# Binding a Flavobacteriaceae methyltransferase with a minibinder

The target is a methyltransferase from Flavobacteriaceae, or possibly one domain of it.

Target sequence: MSTVCTPPFVYDLITKCFYDKANYPGYKTIIDYKAALLKNNNLIQVIDLGAGSQVMKQKERSISKMAKNAGSTNKRAKLLYRLSNYFKPENSLELGTSLGIATAALHLGNPQASITTIEGCPNISAFSKSNFEVFKLKKLRLLQVILMMKLNNLKPIVTI

Starting binder: MAFFFNSKSGSPEAQKPLAELIAAGVNAYDELDEKSGLSEDEKIKILKEKLSKYFLKIPSRYSSKEEAEESKEKLDEEFRRAFRKPS

Predicted complex (target, then binder):
């Protein structure tokens, strides 16, 4: 038979999910979620475990600057929405909640599924938990957990 | 990084490679979006090549070309079976 360069799974994922042109209603909620973060000038103490574990570092950051500089773009968040909608998993695990933009996108794309999201910084975790409640996002479980990685890579170890 | 689970999949061997493939796809998608002058068709072509290479590396532990090819087909079938919209 003729050569197939692209595996069928990859072909379908790209054509039917990544470049899906449908305008989903949940996109508006994602945009509103990020817009609210971009208007929030409150400061938060970000707790960071430095490499080598010699000093626990804290840095004050505004929520709006965190959303602008490190938060998912609207386009990336819409893609995460489509991925969740495409795969329709029964459960999802996210490592690194941050301000919750990606978490919200994953939820809105498949609202009936359970999502567990993990955040190491207690202050970011507390903020994002309250922000999920403001946007009435259900079936989200935020765990404040510091993952201890002894390996020299960033691969997740959590298996469900 | 996001991991998607289905209670009926039952294959932990497929879960990590799927998450890594999706992460690679999202990152490549963002990079292509930042590049001006590329048409959507060109972006799709580049993304297909990149993710196909990533997908084909998943069974790199196998010792022969035939074993590697069989494992890729088996993995592709496992991914499709594990999720709602196989093709």
């Amino acid at each position: 038979m003729s050569t197939v360069c692209t595996p069928p799974f990859v072909y379908d994922l790209i054509t039917k999910c990544f470049y899906d042109k449908a305008n989903y209603p949940g996109y508006k909620t994602i945009i509103d979620y990020k817009a609210a973060l971009l208007k929030n000038n409150n400061l938060i103490q970000v707790i960071d475990l430095g490499a080598g574990s010699q000093v626990m570092k804290q840095k004050e950051r505004s929520i709006s600057k965190m959303a602008k500089n490190a938060g998912s773009t609207n386009k990336r968040a819409k893609l995460l929405y489509r991925l969740s909608n495409y795969f329709k998993p029964e459960n999802s695990l996210e490592l690194g909640t941050s301000l919750g933009i990606a978490t919200a996108a994953l939820h809105l794309g498949n609202p009936q599924a359970s999502i567990t999201t993990i955040e190491g910084c207690p202050n970011i975790s507390a903020f994002s938990k309250s922000n999920f409640e403001v946007f009435k996002l259900k079936k989200l479980r935020l765990l404040q957990v510091i993952l201890m990685m002894k390996l020299n890579n960033l691969k997740p170890i959590v298996t469900i | 990084m996001a991991f998607f689970f289905n209670s009926k999949s039952g294959s932990p061997e497929a879960q990590k490679p799927l998450a890594e493939l999706i992460a690679a796809g999202v990152n490549a998608y963002d990079e292509l979006d930042e590049k001006s002058g590329l048409s959507e068709d060109e972006k799709i072509k580049i993304l297909k090549e990149k993710l196909s290479k990533y997908f084909l590396k998943i069974p790199s532990r196998y010792s022969s070309k035939e074993e590697a090819e069989e494992s890729k087909e088996k993995l592709d079938e496992e991914f499709r079976r594990a999720f709602r919209k196989p093709s």

All structures and binding effects here are computed rather than measured, and they may be mistaken.

## 1. F3R/L51F

Computed for F3R/L51F: much weaker binding to the target. In the binder's strand, Phe3 lies against target Leu93 and Leu95, whereas arginine keeps only the backbone hydrogen bond to Leu93. In helix 2, Phe51 adds target Val10 to the existing Ile14 contact, and the binder moves. Replacing a ring with a charge beside leucines is a plausible cost, but neither substitution is tested alone.

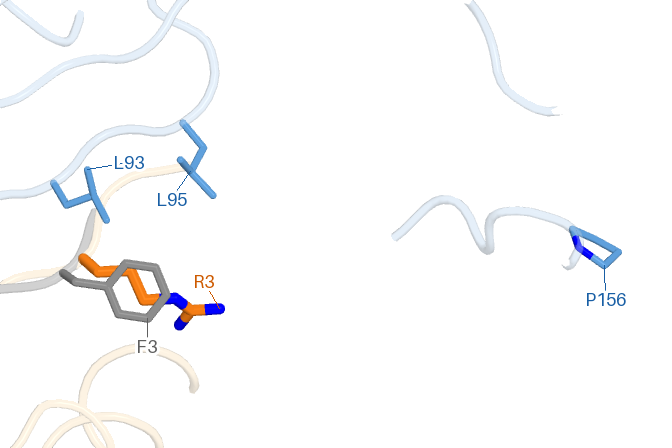
F3R near target Leu93, Leu95 and Pro156, with the old side chain gray, the new one orange and target residues blue. Only one of the repeated predictions is pictured each time, with dashes for its possible hydrogen bonds; the text goes by what most predictions agree on, which may be fewer bonds.

## 2. F4Y/K16A

Basically, F4Y/K16A pushes predicted binding downward. The binder's Phe4 occupies a largely nonpolar pocket of target Leu83, Phe87, Pro89, Ser92 and Leu106. Tyrosine leaves it and only grazes target Leu95, while the strand loses backbone pairing. Binder position 16 has no lasting contact either way, so a poorly accommodated hydroxyl is the likelier cause.

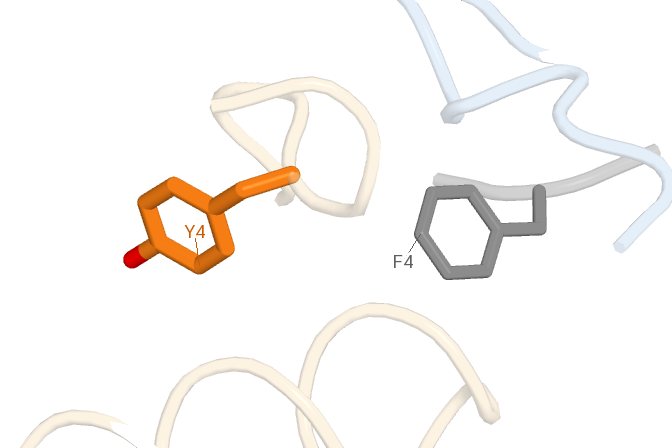
F4Y, with the old binder overlaid on the new pose and no target residue near enough to draw.

## 3. D76E/R80M

Taken as a pair, D76E/R80M appears binding-neutral in the prediction. In binder helix 3, Glu76 keeps aspartate's hydrogen bond to the target's Phe9 backbone, but rests on Pro8 instead of Phe9. Met80 settles against both, which Arg80 only brushes. The strand's pairing also rearranges, with no net benefit.

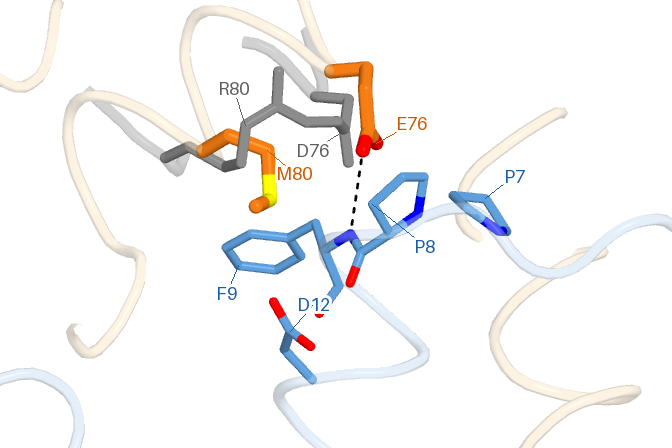
D76E/R80M beside target Pro7, Pro8, Phe9 and Asp12.

## 4. K48A/F79T

Given K48A/F79T, the variant is expected to roughly equal the parent sequence in binding. Alanine gives up most of binder Lys48's packing against target Thr6, Tyr11 and Ile14, and threonine loses binder Phe79's contact with target Phe9. The binder repositions and its Leu51 reaches target Val10, which may partly compensate.

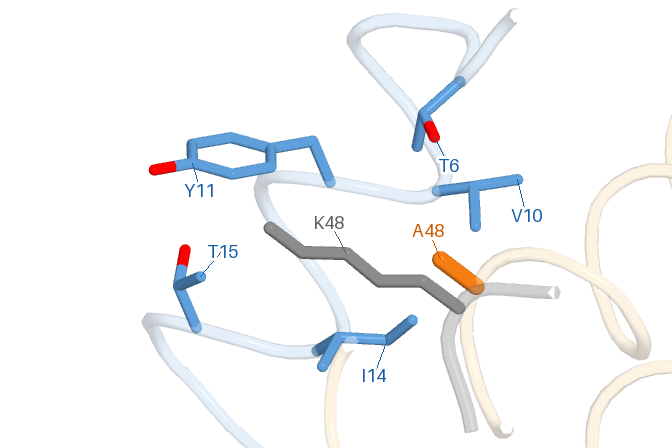
K48A among target Thr6, Val10, Tyr11, Ile14 and Thr15.

## 5. Y29F/F83M

Y29F/F83M in the binder is expected to leave affinity about intact. In helix 1, Phe29 covers target Phe18, Tyr19, Lys75 and Leu79 just as tyrosine does, suggesting that the ring matters more than the hydroxyl. In helix 3, Met83 drops Phe83's contact with target Phe87 at no evident cost.

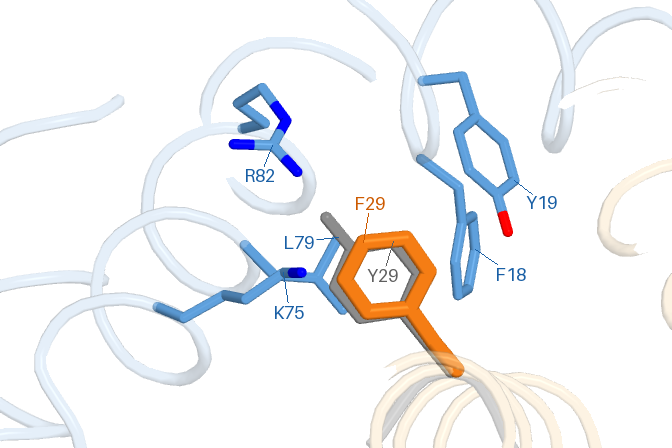
Y29F with target Phe18, Tyr19, Lys75, Leu79 and Arg82.

## 6. A2S/L47M

Consider A2S/L47M, which leaves modelled binding about the same. Binder Ala2 only skims the target, whereas in a shifted pose Ser2 pairs with target Leu95 and hydrogen-bonds to Thr159. The backbone bonds of binder Met1 to Leu95 and Phe3 to Leu93 are lost in exchange. In helix 2, Met47 retains leucine's contacts with target Ile14 and Phe18 and adds Tyr19.

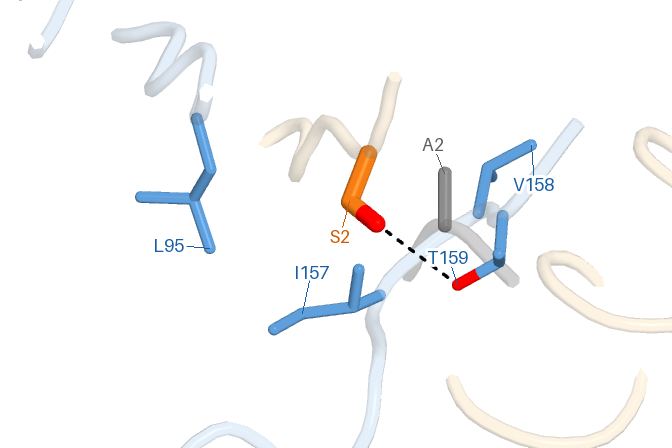
A2S near target Leu95, Ile157, Val158 and Thr159, with the old binder overlaid on the new pose.

## 7. F3I/N27D

Computed for F3I/N27D: tighter binding to the target. This variant becomes the parent sequence. In binder helix 1, Asp27 turns asparagine's hydrogen bond with target Arg76 into a salt bridge. Binder Ile3 contacts target Leu106 instead of Leu93 and Leu95, and the strand slides by one residue: binder Ala2 now pairs with target Leu95, and binder Phe4 with target Leu93. Either the charge pair or the new register could supply the gain, although similar slippage in variants 3 and 6 brings none.

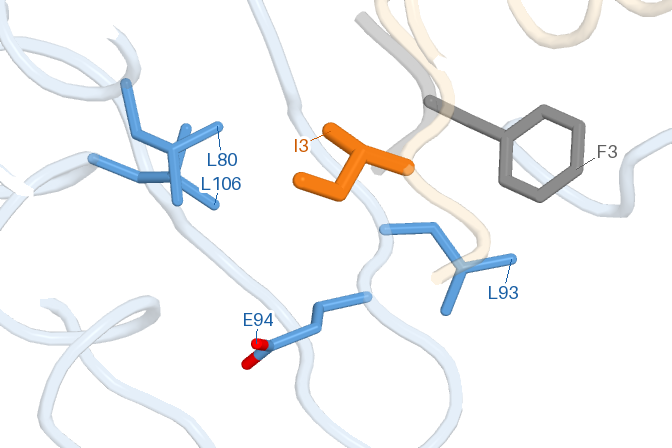
F3I with target Leu80, Leu93, Glu94 and Leu106, the old binder overlaid on the new pose.

## 8. I22Y/R84H

Basically, I22Y/R84H pushes predicted binding sharply downward. In binder helix 1, Tyr22 touches target Phe87 as isoleucine does, but binder Leu18 loses Phe87 and binder Leu21 loses target Phe9. In helix 3, His84 forfeits arginine's packing and hydrogen bond with target Tyr86. Crowding by the larger tyrosine and the shorter reach of histidine could both contribute.

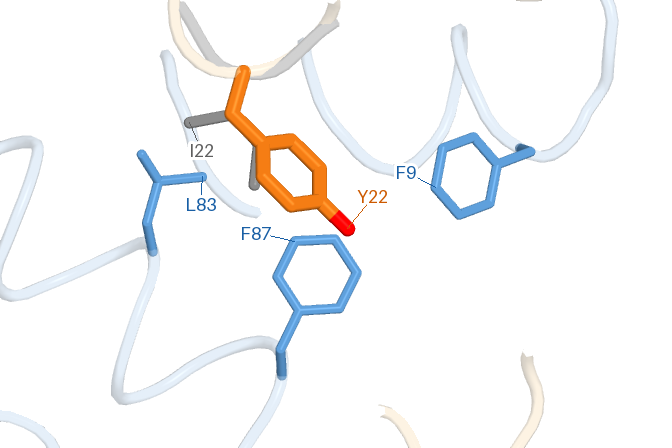
I22Y beside target Phe9, Leu83 and Phe87.

## 9. N6L

Taken on its own, N6L appears binding-neutral in the model. This binder loop residue keeps its backbone bond and packing with target Asn91, loses the bond to Glu90 and gains contact with Leu154. The new nonpolar contact may simply balance the loss.

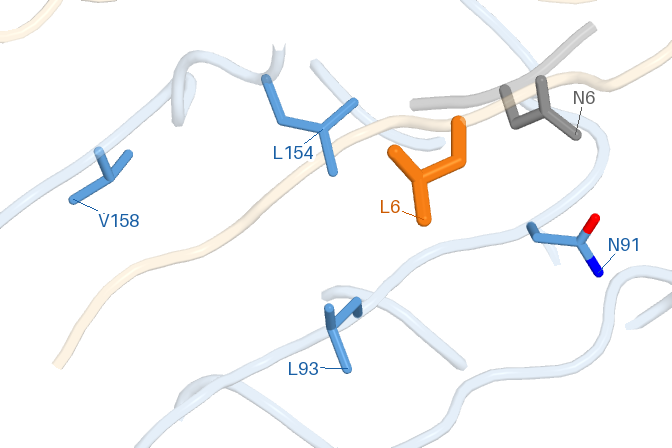
N6L near target Asn91, Leu93, Leu154 and Val158.

## 10. Q15F

Given Q15F, the variant is expected to fall far short of the parent sequence in binding. Neither side chain at this helix 1 position holds a contact with the target. Yet the binder moves, and its Leu21, Lys48 and Phe55 release target Phe9, Thr6 and Pro7, respectively. The effect seems indirect, and local contacts do not explain it.

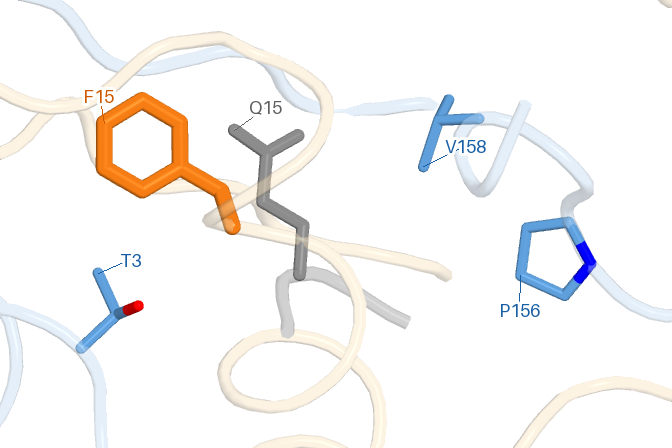
Q15F with target Thr3, Pro156 and Val158.

## 11. K8Y

K8Y in the binder is expected to lower affinity. Like lysine, tyrosine in this loop lies against target Glu90, but it trades a backbone hydrogen bond with that residue for a bond to Asn91. The pose changes, and binder Asp76 loses target Pro8 and Phe9. Those distant losses, or removing a positive charge near glutamate, may explain the decline.

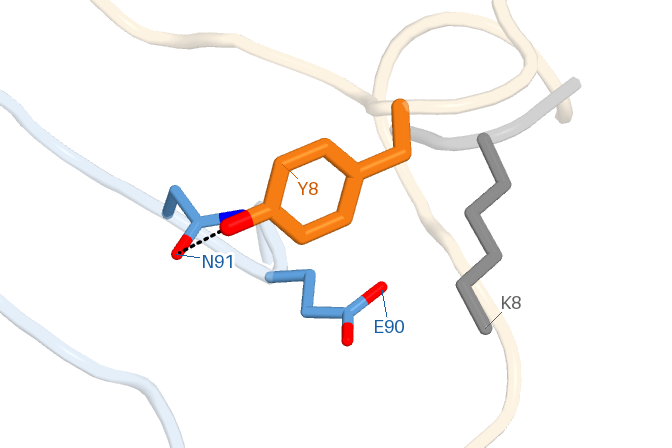
K8Y beside target Glu90 and Asn91.

## 12. S7F

Consider S7F, which makes little difference to computed binding. In the current parent sequence, loop residue Ser7 scarcely meets target Glu90, while phenylalanine reaches target Phe87. Binder Val26 and Asp27 meanwhile lose target Arg76, perhaps cancelling the aromatic gain.

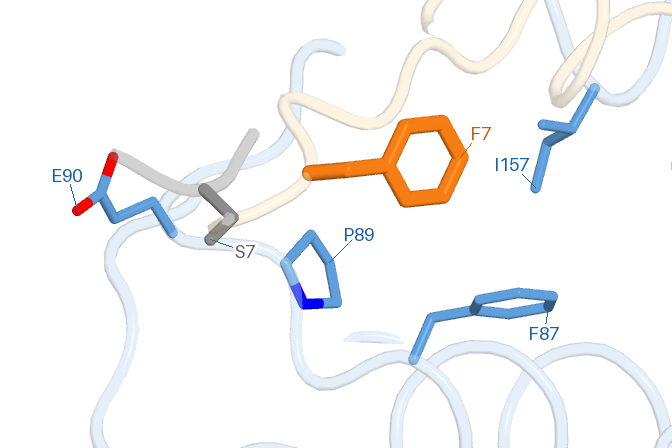
S7F among target Phe87, Pro89, Glu90 and Ile157.

## 13. L47V

Computed for L47V: much weaker binding to the target. Valine still touches target Ile14 and Phe18, but the binder shifts, losing contacts with target Arg76 and Thr6. Since methionine is tolerated here in variant 6, the site probably needs a longer side chain. Valine also branches next to the backbone, which suits helices poorly.

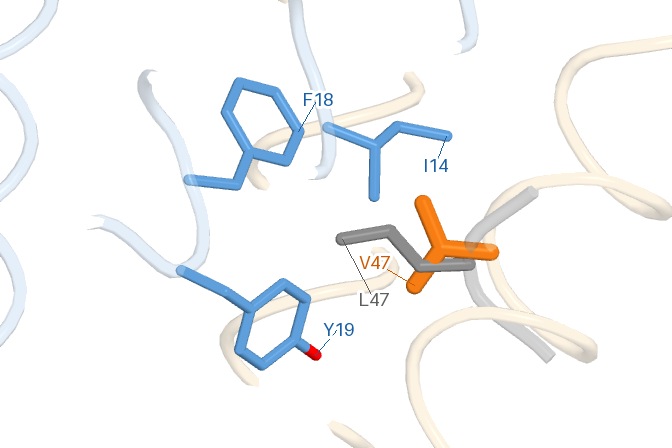
L47V with target Ile14, Phe18 and Tyr19.

## 14. Q15E/D27L

Basically, Q15E/D27L moves predicted binding almost nowhere. Binder Glu15, like glutamine, stays clear of the target, so this position seems to accept a polar replacement better than phenylalanine. Binder Leu27 gives up the salt bridge and only grazes target Arg76. The bridge therefore looks dispensable, unless Glu15 masks its loss.

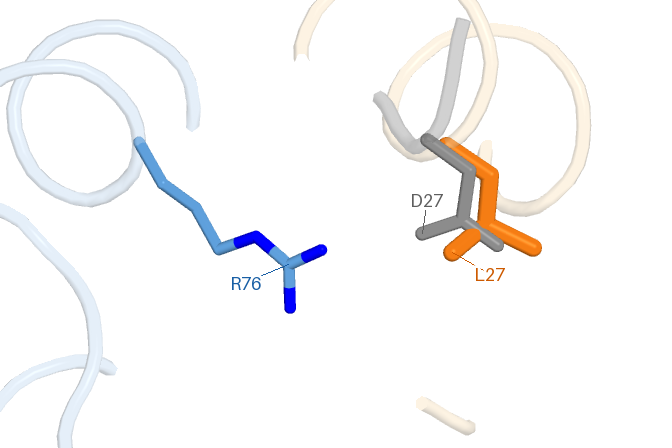
D27L beside target Arg76.

## 15. R80Y

Taken on its own, R80Y appears to favor binding in the prediction, and it is carried forward. Binder Arg80 rests on target Phe9. Tyrosine covers both Pro8 and Phe9, and hydrogen-bonds to the target's Pro8 backbone and Asp12. Methionine offers similar packing without a gain in variant 3, albeit alongside D76E, so the combination of ring and hydroxyl probably matters.

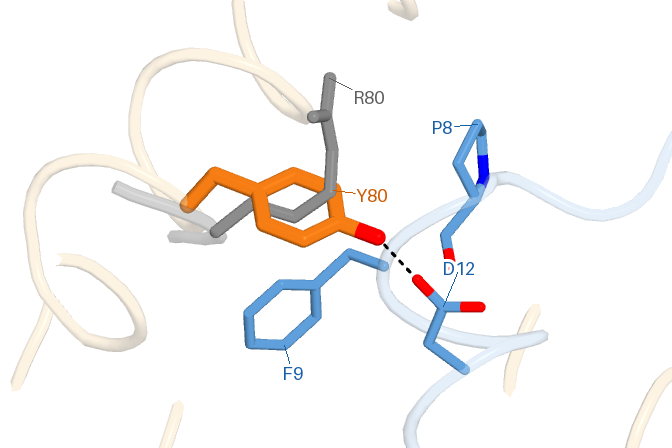
R80Y with target Pro8, Phe9 and Asp12.

## What this target wants

The best design overall carries F3I/N27D/R80Y. It is predicted to bind better than the starting binder, with a confidently modelled interface.

Final binder: MAIFFNSKSGSPEAQKPLAELIAAGVDAYDELDEKSGLSEDEKIKILKEKLSKYFLKIPSRYSSKEEAEESKEKLDEEFYRAFRKPS

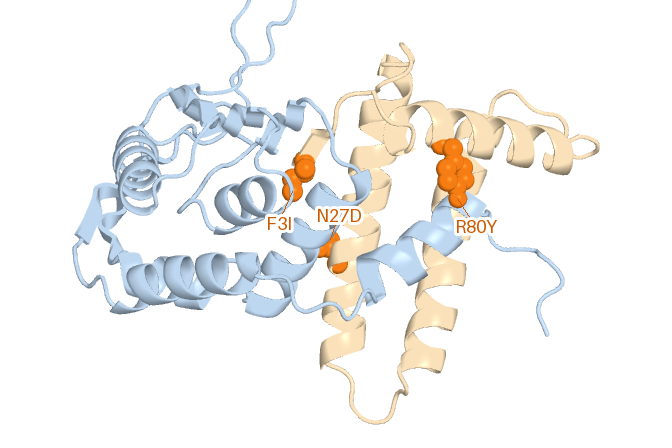
The whole final complex, with the target pale blue, the binder pale orange and side chains that differ from the start as orange spheres.

The predictions favor a nonpolar binder strand paired with the target's strand from Asn91 to Leu95. In the final register, binder Ile3 meets target Leu80 and Leu106, binder Phe4 covers target Leu93 and Leu95, and binder Phe5 fills the pocket beside target Phe87.

On the binder's helices, they favor aliphatic residues at 18, 21 and 22 against target Phe9, Leu83 and Phe87, a ring at 29, and leucine or methionine at 47 against target Ile14 and Phe18. Binder Arg84 holds target Tyr86, and acidic binder residues 27, 30, 33 and 40 face target Arg76, Lys75 and Lys21, though the charge at 27 may be optional. The clearest isolated gain is tyrosine at binder position 80, which combines packing with hydrogen bonds.

The predictions argue against valine at binder position 47, phenylalanine at 15 and tyrosine at 8. F3R/L51F, F4Y/K16A and I22Y/R84H are also best avoided, although the blame within each pair remains uncertain.